Editing a minibinder against a restriction endonuclease

The target, a Pseudomonadota restriction endonuclease or one domain of it: MAWTEIEAYLAAMPPYEFQELVGSLLKAMGYHVAWIAPPGKGGGTDIIAYNDPLGTRPPRIKVQVKRNANSPRIDVRDMRSFMAVLGEGDVGLFVALSGFTKDADYEARQSHRRINLIDARKLLGLWTAHYAQLDDVARTRMPLKPVWFLAGDE

The starting binder, 84 residues long: GLITEKLPDGTVKLSQKFLLDDNDDNDFSFSITFNNPKFKRFKEVIEEMKEHIKNKGYTDKQTKVGLEFIEKVIEEYEKLKAQQ

Predicted complex (target, then binder):
Amino acid sequence: MAWTEIEAYLAAMPPYEFQELVGSLLKAMGYHVAWIAPPGKGGGTDIIAYNDPLGTRPPRIKVQVKRNANSPRIDVRDMRSFMAVLGEGDVGLFVALSGFTKDADYEARQSHRRINLIDARKLLGLWTAHYAQLDDVARTRMPLKPVWFLAGDE
Amino acid sequence: GLITEKLPDGTVKLSQKFLLDDNDDNDFSFSITFNNPKFKRFKEVIEEMKEHIKNKGYTDKQTKVGLEFIEKVIEEYEKLKAQQ
């Protein structure tokens, strides 16, 4: 199964390469990625994106990225820190390869802000779903080939 | 150094990688993308970059290079704006 191989690949990716991978995915999904900042103490990349290349349409999208799949899952404290940097009308996108605790997920759902959580499996799903829209440079960061097999062979 | 990528659609990406720590693979890299002069949110993004650098728990060295990157970005944006 390719998932274990892909998970190891993502976990081994240098931080710069991973933040560029996430930026490329957002671009392939139709967002304009305005800026990417490296992590400070405690980790995590911050991205600012917009719904259009001119930045004229709300909402602004603020993205936090935590690469290390072996770190603890994102907890309520982490989620509240992320929520604190969202401005009025912002949409939050939290990408974490380690995933989210149930309490962190609940905290995000209870917020009147729109917060979307992306774990490693959802990240791979988005990457594969938007692979055709990635430019050639982006595809080199995690190149994929389709493998055909009969549906329902479980 | 500063890397400038100009795409066929007029989009400009500025990025810079800083090597601040030689005992780890700690890539310290900033990037910004805009379609100057059509990008309406440039000042907003610059202010958010400044706020991020002040509040994200960066070291003094990380803060210094982040602010230097912002200065370079502003200079490049104004050059591209003046070409219009």

The site centers on the target's H32–A37 strand and the following loop, flanked by Y16 and E20 and by D46, Y50 and R60. The binder's third strand pairs with that strand, while its first helix covers target W35 and Y50. All structures and binding outcomes here are computed rather than measured. Each round edits the incumbent, the best binder so far.

1. Is the D27Q variant predicted to be a stronger or weaker binder than the starting design? Stronger, and it becomes the incumbent. Binder D27 rests against target Y16, which glutamine only grazes, while binder F18 gains contact with target P38, and binder F28 with target P15 and P39. Removing the charge may help these neighbors settle.

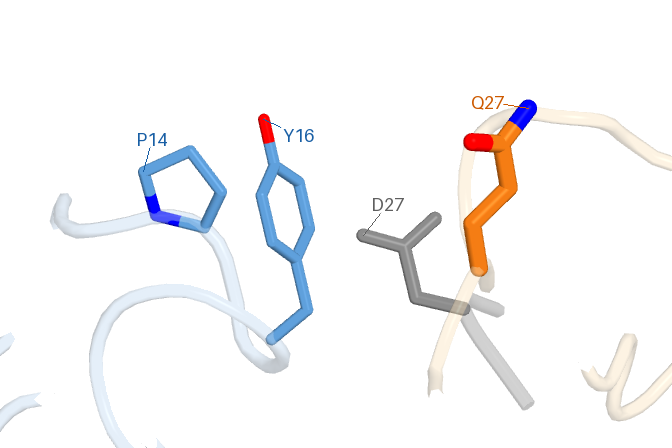
D27Q beside target P14 and Y16, with the old side chain gray, the new one orange and target residues blue. Here and below, any dashes link polar atoms that lie close in one sampled model; only those that persist from model to model count as bonds in the text.

2. What is the computed verdict on F18M+S31P+E48D? Very unfavorable. In the incumbent, F18 touches target P38, S31 makes a backbone hydrogen bond with target I36, and E48 forms salt bridges with target R60 and K62. The variant cannot be placed reliably. Proline, lacking an amide hydrogen, could disrupt strand pairing, though the other edits may share the blame.

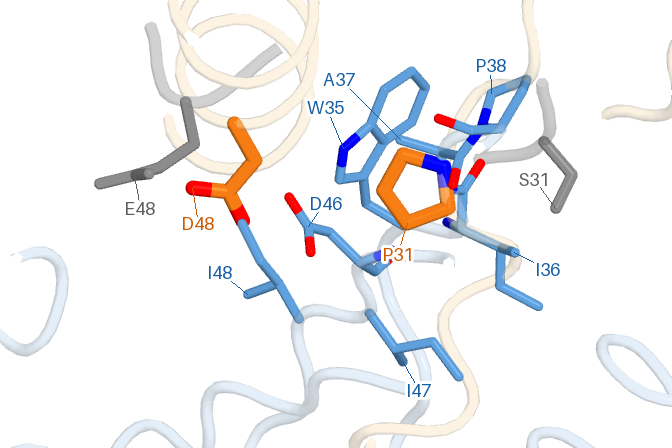
S31P and E48D overlaid on the incumbent's pose, near target W35, I36 and I48.

3. How is Q27K+E44K+E48Q expected to bind compared with the incumbent? Far more weakly. Binder Q27 has little contact to lose, but E44 and E48 both pair with target R60. No dependable pose emerges; plausibly, replacing both acids and adding positive charge suits this basic patch poorly.

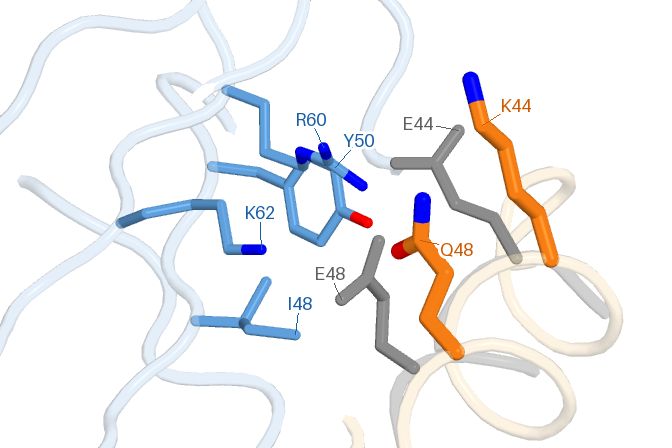
E48Q and E44K overlaid on the incumbent's pose, near target Y50, R60 and K62.

4. If Q27M+F34T+E44D were the only difference from the incumbent, would predicted binding remain the same? Yes, roughly, and the incumbent stays. Binder positions 27 and 34 still only brush target Y16 and H32. The shorter D44 loses the hydrogen bond to target Y50 and the bridge to R60, so these seem dispensable, or offset by gains such as binder S31 bonding to target E20.

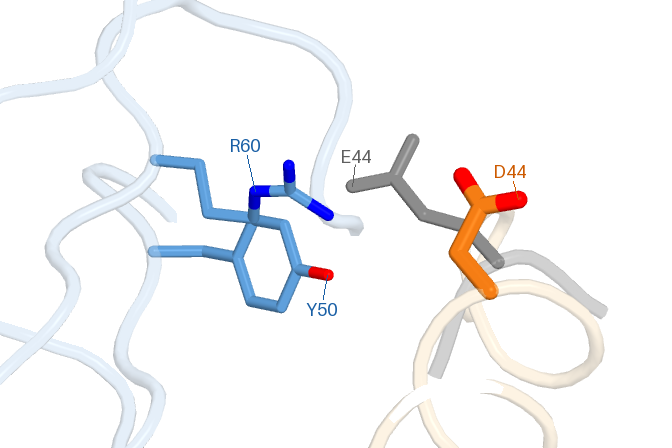
E44D with target Y50 and R60.

5. Would one anticipate F28L+E44N+Y58W to bind less well than the incumbent? Yes, weaker binding is predicted. The incumbent's F28 lies against target P15, P38 and P39, its E44 pairs with target R60, and its Y58 bonds to the target's P38 backbone. The new pose is uncertain, and losing the phenyl ring, the charge or the hydroxyl could each matter.

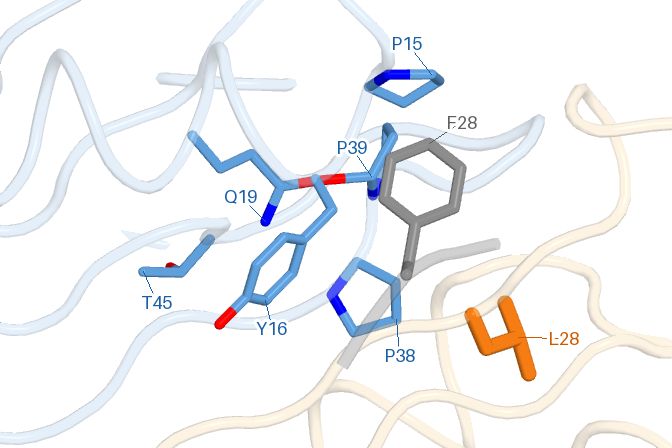
F28L among target P15, Y16, P38 and P39.

6. How is modelled binding affected by I32P+E44G+K56R? Very negatively. Binder I32 hardly meets the target, whereas E44 bridges to target R60, and K56 to target D46. With no trustworthy pose, one can only infer that proline distorts the strand, glycine loosens the helix, or arginine fits poorly.

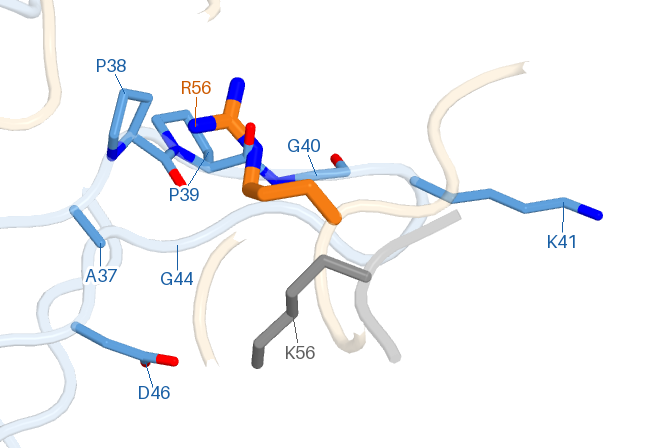
K56R overlaid on the incumbent's pose, near target P38, K41 and D46.

7. Is D25E+S29F+H52N a stronger or weaker predicted binder than the incumbent? Stronger, so all three edits carry forward. Binder position 25 has no lasting contact either way. F29 trades a backbone bond to target Q19 for packing against Y16. N52 gives up histidine's bonds to target P38 and D46 for one to the T45 backbone, and binder K56 now reaches target P38 and P39. No edit can be credited alone.

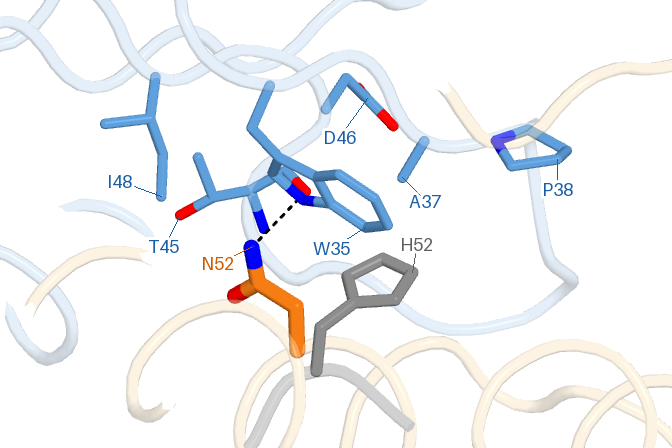
H52N with target W35, P38, T45 and D46.

8. What is the predicted verdict on F18W+F29D+F69L? Unfavorable, with much weaker binding. These binder phenylalanines cover target P38, Y16 and W35, respectively, and their replacements cannot be confidently located. Aspartate may be especially costly, exchanging an aromatic surface for negative charge near target E20.

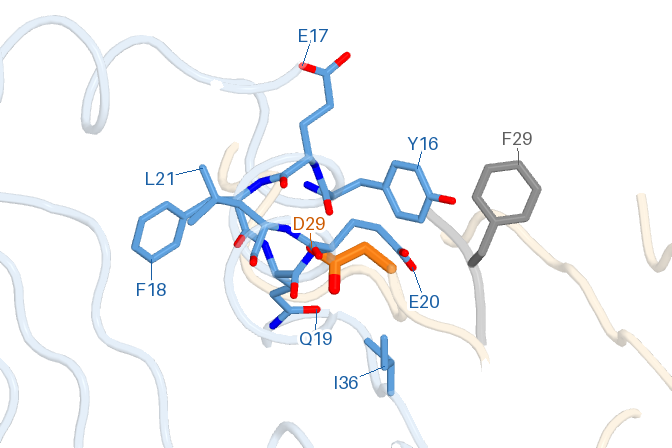
F29D overlaid on the incumbent's pose, near target Y16, E20 and I36.

9. How does F28Q+F30Q+K56D bind compared with the incumbent? Far more weakly, by prediction. Binder F28 and F30 cover a largely nonpolar surface including target Y16, W35 and P38, while binder K56 holds the target's loop and D46. No reliable complex results. Glutamines probably cover that surface poorly, and aspartate may repel target D46.

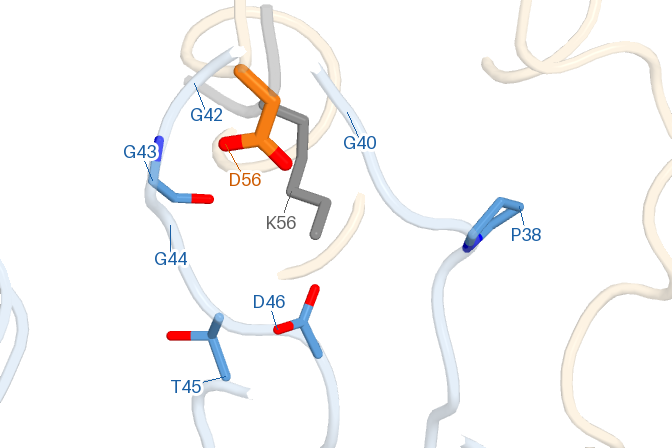
K56D overlaid on the incumbent's pose, near target G42, T45 and D46.

10. With S31F as the only difference, would computed binding remain the same? Yes, about the same, so the edit is not kept. The backbone bond to target I36 survives and the ring adds packing there, but other contacts lapse, including binder F29 against target Y16. The position evidently has room for bulk.

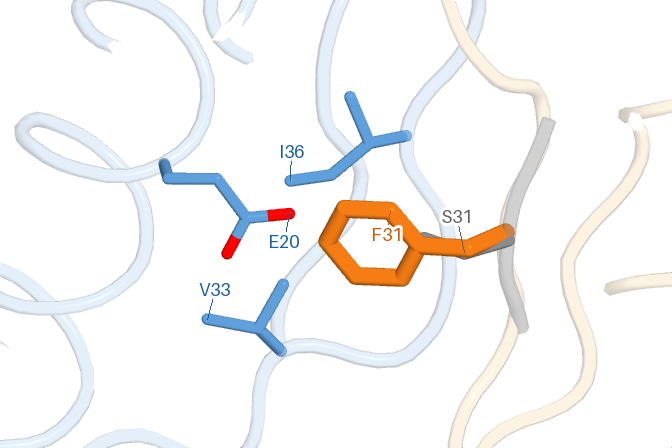
S31F with target E20, V33 and I36.

11. Would one expect S31A+E48L+Y58P to bind less well than the incumbent? Yes, much weaker binding is expected. The variant's placement is unresolved. Alanine could keep the backbone bond to target I36, so likelier causes are leucine's inability to bridge to target R60 and K62, or the loss of tyrosine against target P38 and G40.

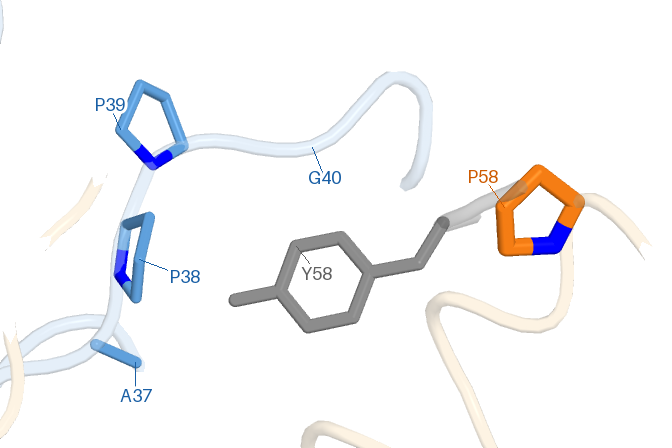
Y58P overlaid on the incumbent's pose, near target P38, P39 and G40.

12. How is predicted binding affected by I32V+N52V+K56S? Negatively. Both valines touch target W35, but V52 loses the bond to target T45. S56 keeps only a backbone bond to target K41, giving up target P38, P39, G42 and D46. The added packing apparently cannot repay these losses.

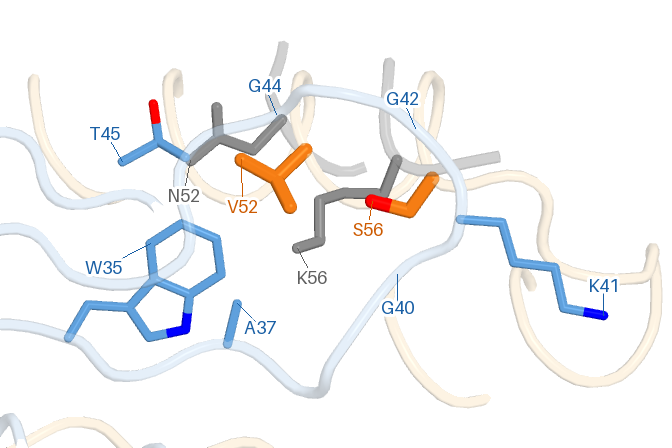
K56S and N52V with target W35, K41, G42 and T45.

13. Is the N52L variant modelled as stronger or weaker than the incumbent? Weaker. Leucine sits against target A37 and T45, but its side chain cannot hydrogen-bond to the T45 backbone, and binder K56 also loses its bond to target P38. This lone edit suggests that polar bonding serves position 52 better than packing alone.

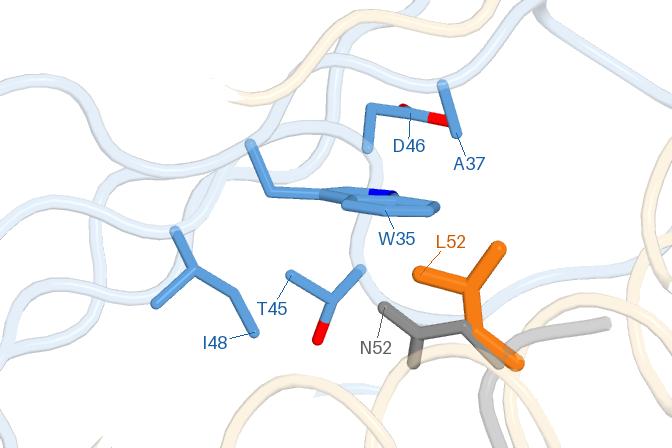
N52L with target W35, A37 and T45.

14. What is the computed verdict on N26Q+F29S+F39Y? Highly favorable, with much stronger predicted binding and a new incumbent. The pose shifts: the restored S29 bonds to target E20 and takes over from binder S31 in pairing with target I36. Binder position 26, previously free, meets target P38, while Y39 leaves phenylalanine's seat on target H32, Y50, L54 and G55. Binder D9 now pairs with target K27, and binder E25 with target Y16. The strand's two-residue slide may explain the gain, but which edit drives it is unknown.

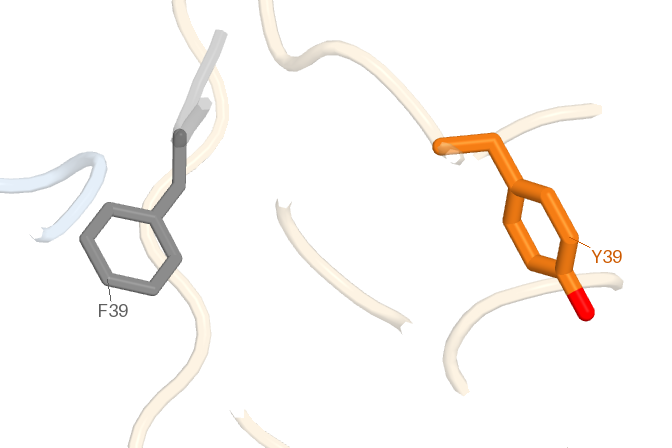
F39Y with the old binder overlaid on the new pose and no target residue close enough to draw.

15. How is S29D+K38R+R41K predicted to bind compared with the incumbent? Much more weakly. D29 loses serine's bonds to target E20 and I36, and binder D9 parts from target K27. Binder positions 38 and 41 have little or no contact before or after, making repulsion between D29 and target E20 a plausible cause.

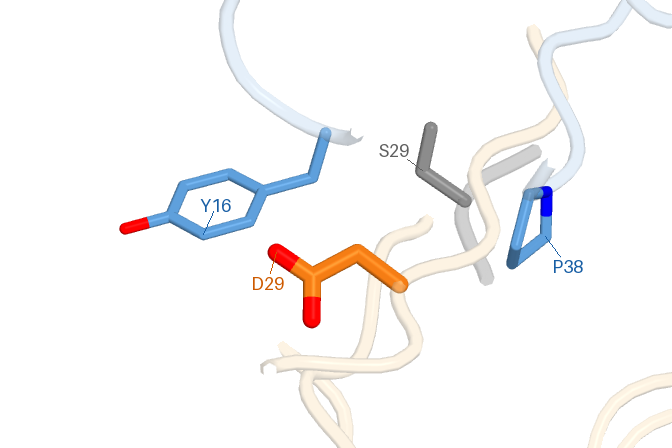
S29D near target Y16 and P38, with the old binder overlaid on the new pose.

16. If S29N+R41Q+E48R were the only difference, would modelled binding remain the same? No, it would fall sharply. The incumbent's R41 only skims the target, but its S29 bonds to target E20 and I36, and its E48 to target Y50 and R60. The variant finds no convincing pose. Asparagine may fit serine's place badly, and arginine may repel target R60.

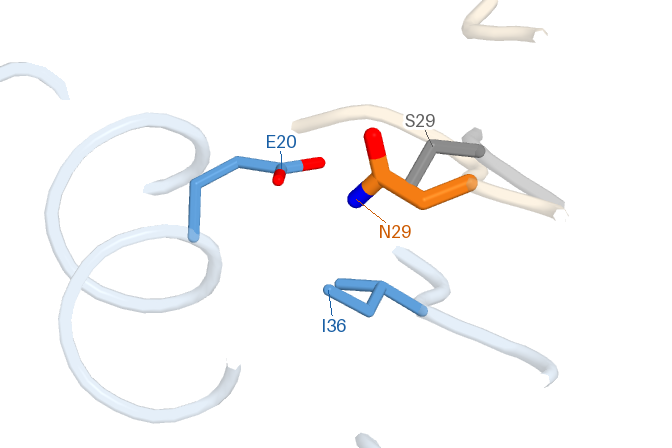
S29N overlaid on the incumbent's pose, near target E20 and I36.

17. Would one anticipate K38S to bind less well than the incumbent? Yes, the prediction is weaker binding. Neither side chain steadily touches the target, so direct contacts do not explain it. Elsewhere, binder S31 pairs with target I36 again, and binder D9 and E25 lose their partners, hinting at a slide back toward the earlier alignment.

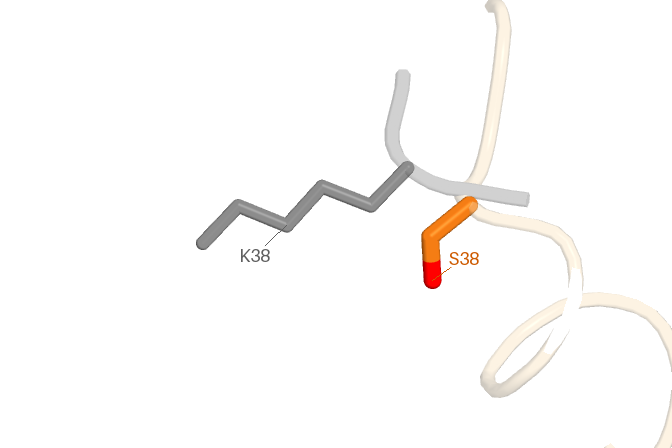
K38S, with no target residue close enough to draw.

The best design comes from round 14. It carries D25E+N26Q+D27Q+F39Y+H52N, has a confidently modelled interface and is predicted to bind far better than the start.

Its sequence: GLITEKLPDGTVKLSQKFLLDDNDEQQFSFSITFNNPKYKRFKEVIEEMKENIKNKGYTDKQTKVGLEFIEKVIEEYEKLKAQQ

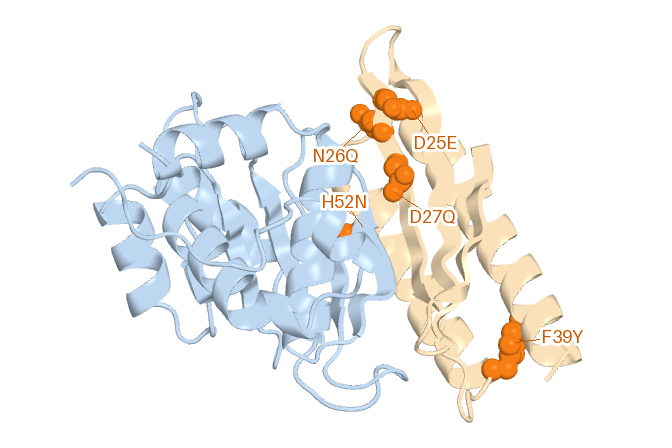
The final complex, with the target pale blue, the binder pale orange and side chains that differ from the start as orange spheres.

The predictions favor a binder strand whose backbone pairs with target I36 and A34, here through S29 and S31, with neutral polar groups at 27 and 29 bonding to target E20. They favor aromatic or aliphatic cover for target W35, supplied by binder F28, F30, M49, I53, F69 and I70. Around this core, they favor a hydrogen-bonding asparagine at 52 for target T45, lysine at 56 for target D46 and the adjacent loop, tyrosine at 58 for target P38, and glutamate at 48 for target R60.

They disfavor aspartate at binder position 29, proline in the pairing strand, nonpolar residues at 52, and replacing E48 or K56, though most of this evidence comes from combined edits. Even binder K38, with no steady target contact, is predicted to serve better than serine.